# Nanobody substitutions against a catfish fatty-acid binding domain

The target is a lipocalin/cytosolic fatty-acid binding domain-containing protein from Siluroidei.

Target sequence: MEKFIGVWKLVNAENFDEYMKAFGISDEWRNIGHVLKPKMIISQDDDTVVFDVESLVANQKISFKLGEEFQSKTMDGKDCKVTVSLDGDSLIEVSKWDDSESCNVYMIKDGQLIKSMSYEDIVAVRTFEKV

Starting nanobody, numbered sequentially along the chain: DVQLVESGGGLVQAGGSLGLSCAASGTISDKILKGWYRQAPGKQREMVATSLNEEVKIYADSAKGRFTISRDNAKNTVYLQMNSLKPEDTAVYYCNYANLRGLVPIVEYWGQGTQVTVSS

Predicted complex (target, then binder):
């Protein structure tokens, strides 16, 4: 966990438009998604991990314990169950709803936070730099 | 509760200009999307311009170069300056304020709309 703690600013995205399309996000909302430059603040207090995402239009904070399932929502607003775990040097975020699932893998590479986002056959990669 | 009131609509000749404003009654965060949409008869409502903050703005292709969105957060107001108006700009114009979670609005406010008519 320690290497993920910090303030991270989005600096690059690959295939994110196709990822948003797979979730059924409309053209106008995808345009908004492309111009939002979120800042991700990752912290830990005892065994509780906090992801605090700040953007131009909203702030969202989630708190969880590694390996413990919690309630959340998908990108398109569906209710889902999420589990975040450490697997070696990676954080693995699995979201499940109905018969579907998505997976986000967080890694540190060359001082950057790499978020690999998978849903169906679509993989998007968003890259963050430490502030 | 928040209510949005549009003003500034009316009849204008082609090539003319018109300024719309939308004031919010009640307290809102300055971290909110503020936008203008329009709906012509027989067409779907479409985005015209959206202000993410004072600096970052998105325009529909039909509006680029002619329309300017701005906001005054102290007055809880969003503006749309429309220049070089064309008959195809004739529509009811609505303002929209939205908070997002992900890419989904969790709280949305819509005005009642103001008619803009551009005569040839």
């Amino acid at each position: 966990m320690e290497k993920f703690i910090g303030v991270w600013k989005l600096v690059n995205a690959e295939n994110f438009d196709e990822y948003m399309k797979a979730f059924g996000i409309s053209d106008e909302w995808r345009n908004i998604g492309h111009v939002l430059k979120p800042k991700m603040i990752i912290s830990q207090d005892d065994d509780t991990v906090v992801f605090d995402v700040e953007s131009l239009v909203a702030n969202q904070k989630i708190s969880f314990k590694l390996g413990e399932e919690f309630q959340s929502k998908t990108m398109d607003g569906k209710d889902c169950k999420v589990t975040v775990s450490l697997d070696g040097d990676s954080l693995i975020e699995v979201s499940k709803w109905d018969d579907s699932e998505s997976c986000n893998v967080y890694m540190i590479k060359d001082g950057q936070l790499i978020k690999s986002m998978s849903y169906e056959d679509i993989v998007a990669v968003r890259t963050f730099e430490k502030v | 509760d928040v209510q949005l009131v549009e003003s500034g609509g009316g009849l204008v000749q082609a090539g003319g200009s018109l300024g719309l404003s939308c004031a919010a009654s009640g307290t809102i965060s300055d971290k909110i999307l503020k936008g203008w949409y329009r709906q012509a008869p027989g067409k779907q409502r479409e985005m015209v311009a959206t202000s993410l903050n004072e600096e970052v703005k998105i325009y529909a292709d039909s509006a680029k170069g002619r329309f300017t969105i701005s906001r005054d957060n102290a007055k809880n107001t969003v503006y749309l300056q429309m220049n070089s108006l064309k008959p195809e700009d004739t529509a009811v114009y609505y303002c929209n304020y939205a908070n997002l979670r992900g890419l989904v609005p969790i709280v949305e406010y819509w005005g009642q709309g103001t008619q803009v008519t551009v005569s040839s």

All structures and effects described here are computed predictions, and none has been confirmed by experiment.

## CDR3 and CDR1 around target W29

Design 1 combines I28L in CDR1 with L100A in CDR3. Binder I28 has no stable target contact, while L100 rests against target W29 and V57. The predicted effect is positive, and this becomes the current lead. A100 keeps the W29 contact and L28 stays off the interface. Position 100 may prefer less bulk, though neither substitution is tested alone.

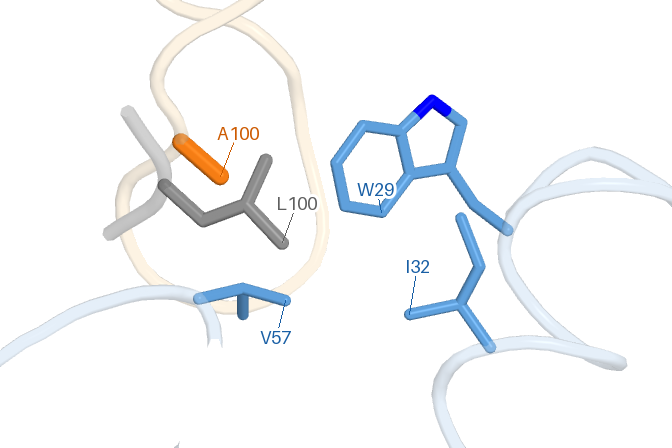
L100A, with the old side chain in gray, the new in orange, and target W29, I32 and V57 in blue. Throughout, dashed lines are the polar contacts of just the one model drawn; a bond that most other predictions lack is treated as absent in the text.

Design 2 makes L33Q in CDR1 and R101Y in CDR3. The leucine touches target W29, I32 and V57, and the arginine meets target K73. The ranking is essentially unchanged, so the current lead stays. Q33 retains only W29, while Y101 adds target Q60 and binder A100 gains a backbone hydrogen bond with target V57. Gains and losses may cancel.

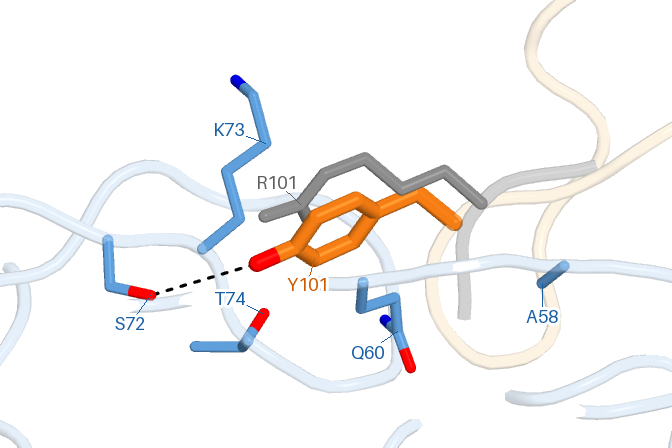
R101Y beside target Q60, K73 and T74.

## Contacts with the target's helix, strands and loops

Design 3 pairs K31D in CDR1 with I58L in CDR2. Binder K31 hydrogen-bonds to the target's S55 backbone and to N59, and lies against V57; binder I58 meets target helix residues N31, I32 and V35. The pair is expected to reduce affinity. D31 holds no stable contact, and L58 loses V35. Aspartate is short and cannot donate lysine's hydrogen bonds, a plausible cause.

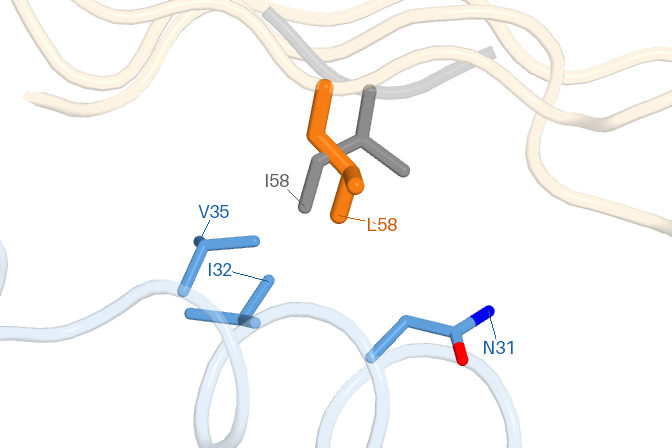
I58L beside target N31, I32 and V35.

Design 4 carries V56L in CDR2 and L103V in CDR3. Binder V56 touches target L56. Binder L103 sits among target M20, I25, G33 and M75, and shares a backbone hydrogen bond with M75. This design ranks lower than the current lead. The new leucine adds target V35, but V103 loses G33 and the hydrogen bond. Valine may be too short for this hydrophobic pocket.

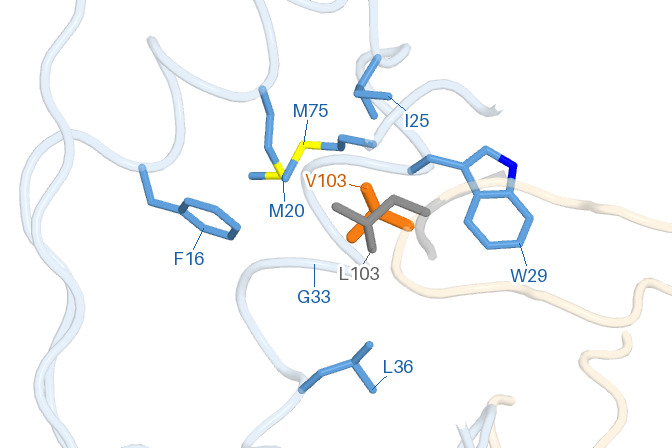
L103V among target residues including M20, I25, G33 and M75.

Design 5 introduces I58V and A100G, trimming side chains that touch the target's N31, I32 and V35 patch and its W29, respectively. It is predicted to improve binding and becomes the current lead. V58 keeps N31 and V35, while G100 only grazes target W29, V57 and A58. Binder M47 now reaches target E28 and binder N53 reaches target L56, although binder L52 leaves V57. Less bulk may let the nanobody settle more favorably.

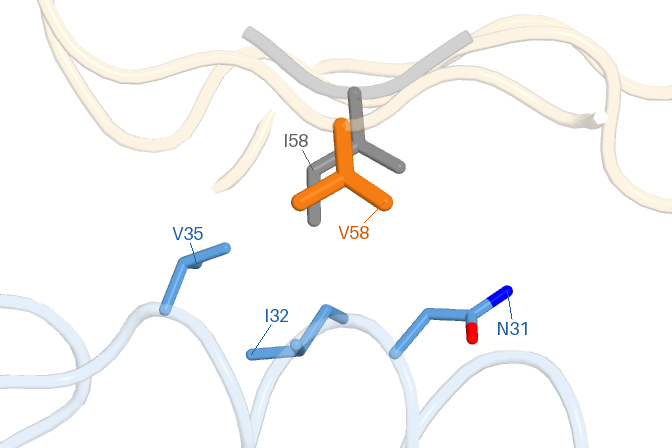
I58V next to target N31, I32 and V35.

Design 6 makes K31V and R101V. In the current lead, K31 bonds to the target's S55 backbone and lies along V57 and A58, while R101 touches target K73. The predicted effect is strongly negative. V31 has no lasting contact, and V101 merely brushes target K73 and M75. Losing lysine's reach and hydrogen bond is a likely contributor.

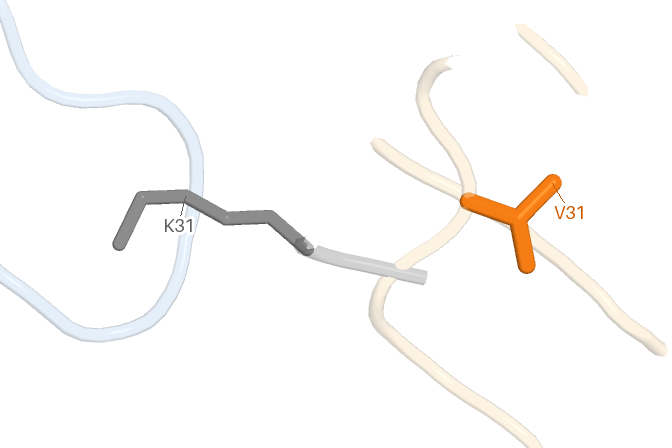
K31V, with the old binder laid onto the new pose and no target residue near enough to draw.

Design 7 changes CDR3 neighbors with L103V and V104I. L103 occupies the pocket by target M75, and V104 rests on target D76. By the model, the result is less likely to bind. I104 keeps D76, but V103 again loses target G33 and the M75 backbone bond. A new hydrogen bond from binder R101 to the target's T74 backbone apparently does not compensate.

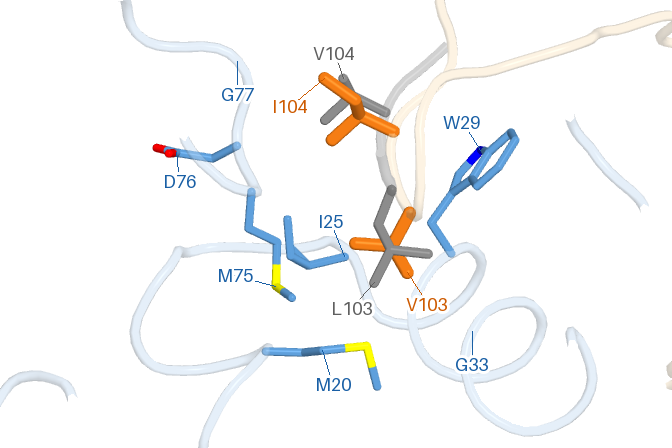
L103V and V104I near target M20, I25, G33, M75 and D76.

## Positions near target W29 and I32

Design 8 makes the single substitution A98V in CDR3, where alanine has no stable target contact. It ranks far higher and becomes the current lead. V98 now presses against target W29. Binder L52 gains target V35, while binder L33 and R101 lose their firm contacts with target V57 and K73, respectively. The gain belongs to this substitution, probably because valine's extra methyl groups cover more of the tryptophan ring.

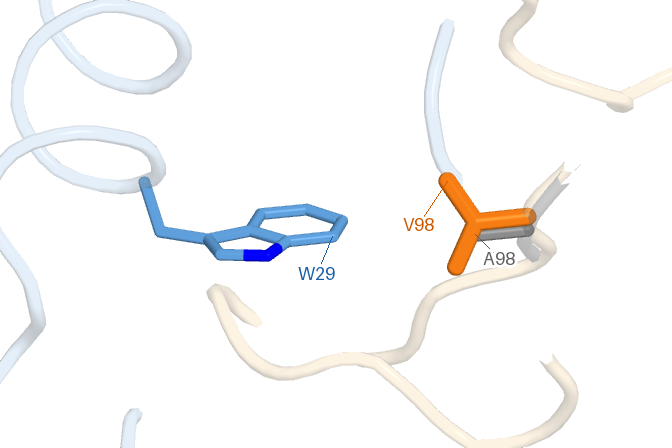
A98V beside target W29.

Design 9 combines L33Y with T50V in CDR2. L33 touches target W29, and T50 just skims target I32. The pair is predicted to impair binding severely. No reliable bound arrangement emerges, so contacts cannot explain the drop. Tyrosine might crowd W29, or the threonine hydroxyl might support the nanobody's own structure.

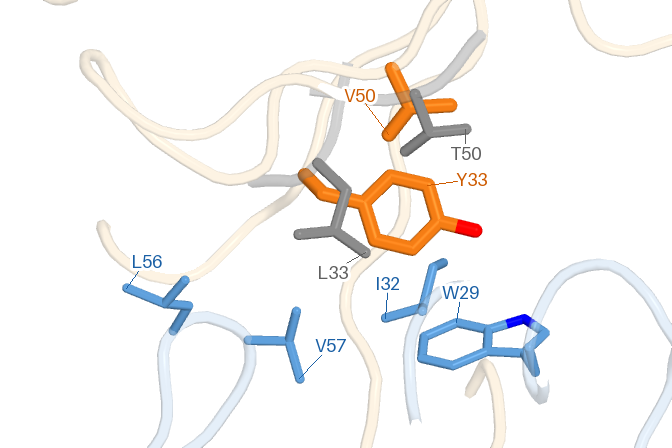
L33Y and T50V with target W29, I32, L56 and V57.

## The target's S55 to N59 segment and the M75 pocket

Design 10 introduces K31N and, in CDR3, P105I. K31 hydrogen-bonds to target S55 and N59 and runs along L56 and V57; P105 lies against target W29. Expected affinity falls sharply, and the model cannot place the nanobody with confidence. Asparagine may lack the necessary reach, and removing proline may loosen the loop.

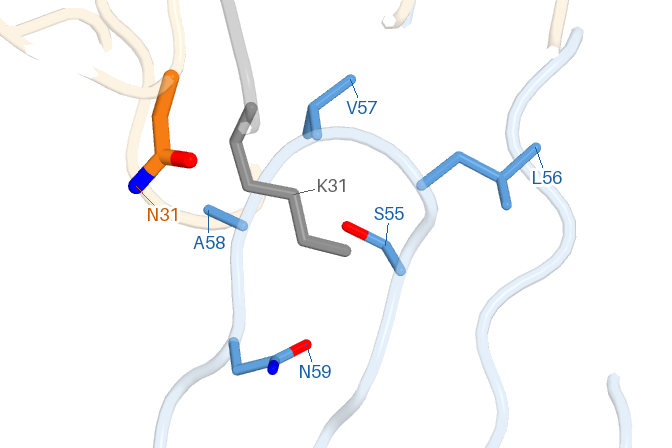
K31N alongside target S55 through N59.

Design 11 makes G100L and L103M. G100 lightly touches target W29, V57 and A58, while L103 fills the pocket of target M20, I25, W29, G33 and M75. This design ranks far lower, and its placement is too uncertain to read contacts from. Crowding at position 100 would fit the earlier designs, but methionine may also contribute.

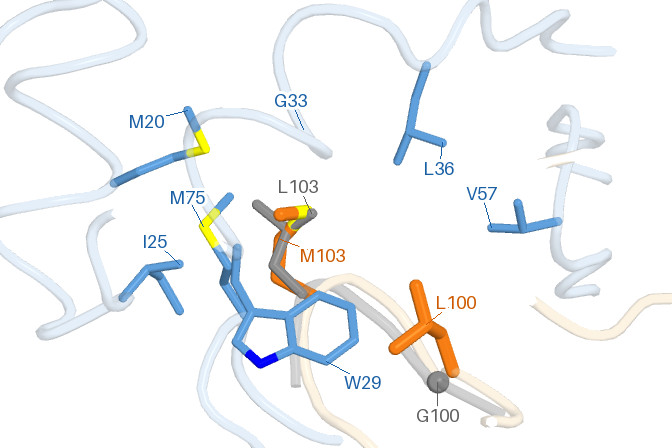
G100L and L103M with target M20, I25, W29, V57 and M75.

Design 12 tests K31G alone, removing the side chain that spans target S55 to N59. The model finds it much less likely to bind. G31 only grazes target L56 and V57, and the hydrogen bonds are gone. This isolates the importance of K31 and suggests that its loss also hurts designs 3, 6 and 10.

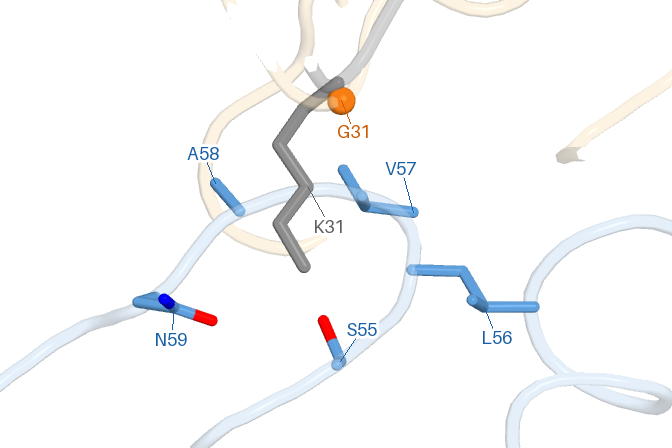
K31G next to target S55 through N59.

## CDR2 and the neighboring loops

Design 13 pairs L33F with L52V in CDR2. L33 contacts target W29, and L52 contacts target V35 and L56. A large negative effect is predicted. With no dependable complex, the cause is open: a rigid ring may fit poorly at 33, or valine may fall short at 52.

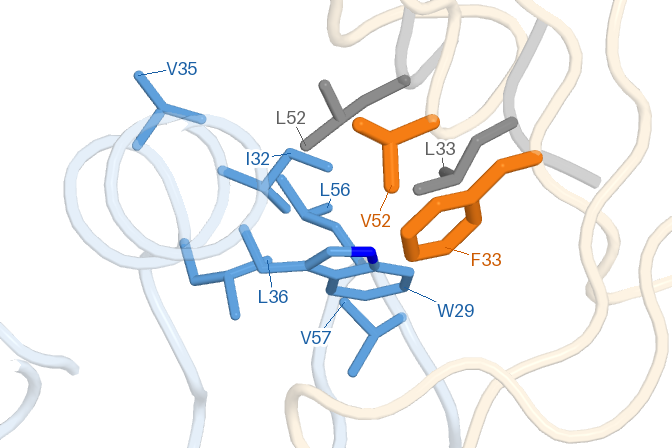
L33F and L52V near target W29, I32, V35 and L56.

Design 14 carries V58S and, in CDR3, G102I. V58 rests on target N31 and V35, while G102 passes lightly by target W29, V57, Q60 and M75. These substitutions are expected to reduce affinity greatly, and the binding geometry is unresolved. Isoleucine may not fit where glycine does, and serine offers the helix less nonpolar surface.

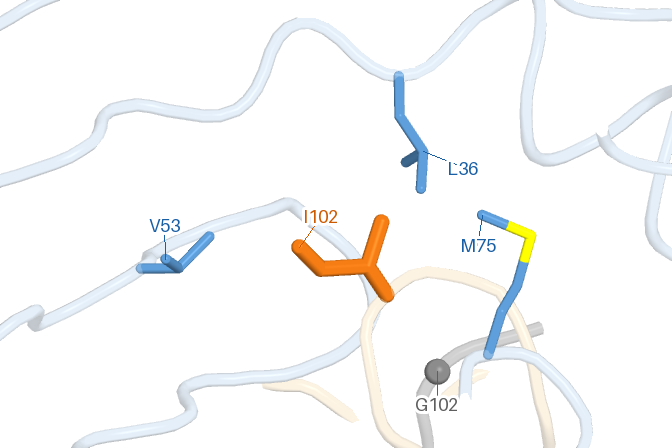
G102I with target L36, V53 and M75.

Design 15 makes G100A and R101Y. Both old residues make only glancing contacts, G100 with target W29, V57 and A58, and R101 with target V57, Q60, K73 and M75. The design ranks far below the current lead. A100 now sits against W29 and Y101 against Q60 and K73, but binder L103 loses its packing with M75 and binder L52 shifts from target V35 to I32. Added bulk may displace more valuable contacts, even though design 2 tolerates the same A100 and Y101 in a different background.

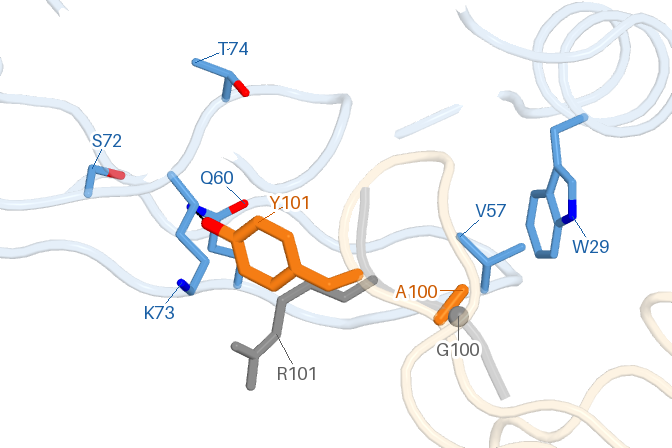
G100A and R101Y near target W29, V57, Q60 and K73.

## The whole interface

Design 8 is the overall best and ranks far higher than the start. It carries I28L, I58V, A98V and L100G, the last reached by way of alanine.

Final sequence: DVQLVESGGGLVQAGGSLGLSCAASGTLSDKILKGWYRQAPGKQREMVATSLNEEVKVYADSAKGRFTISRDNAKNTVYLQMNSLKPEDTAVYYCNYVNGRGLVPIVEYWGQGTQVTVSS

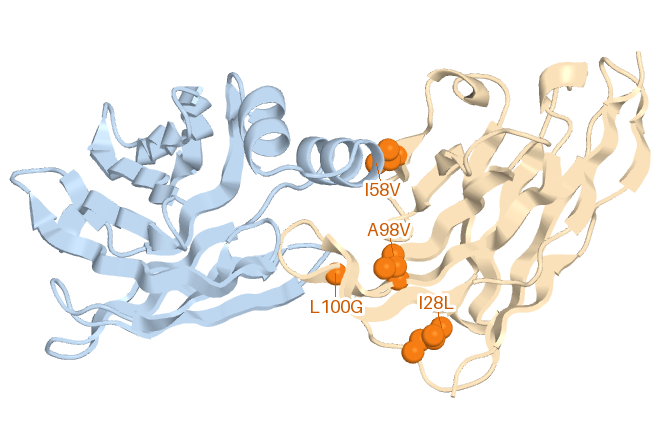
The final complex, with the target in pale blue, the binder in pale orange and side chains that differ from the start as orange spheres.

The predictions favor a largely hydrophobic interface with a long polar anchor. That anchor is binder K31, donating hydrogen bonds to target S55 and N59. Leucine at 103 appears to suit the pocket around target M20, I25 and M75. Valine at 98 joins binder L33 and P105 around target W29 and is the only gain traced to a single substitution. In CDR2, aliphatic L52, V56 and V58 cover target N31, V35 and L56.

The predictions argue against shortening K31. On the weaker evidence of paired substitutions, they also favor keeping glycine at 100 and 102, and avoiding valine at 103 and aromatic rings at 33. Extra bulk appears useful where it reaches target W29, as at 98, while leaving the contacts of binder K31 and L103 intact.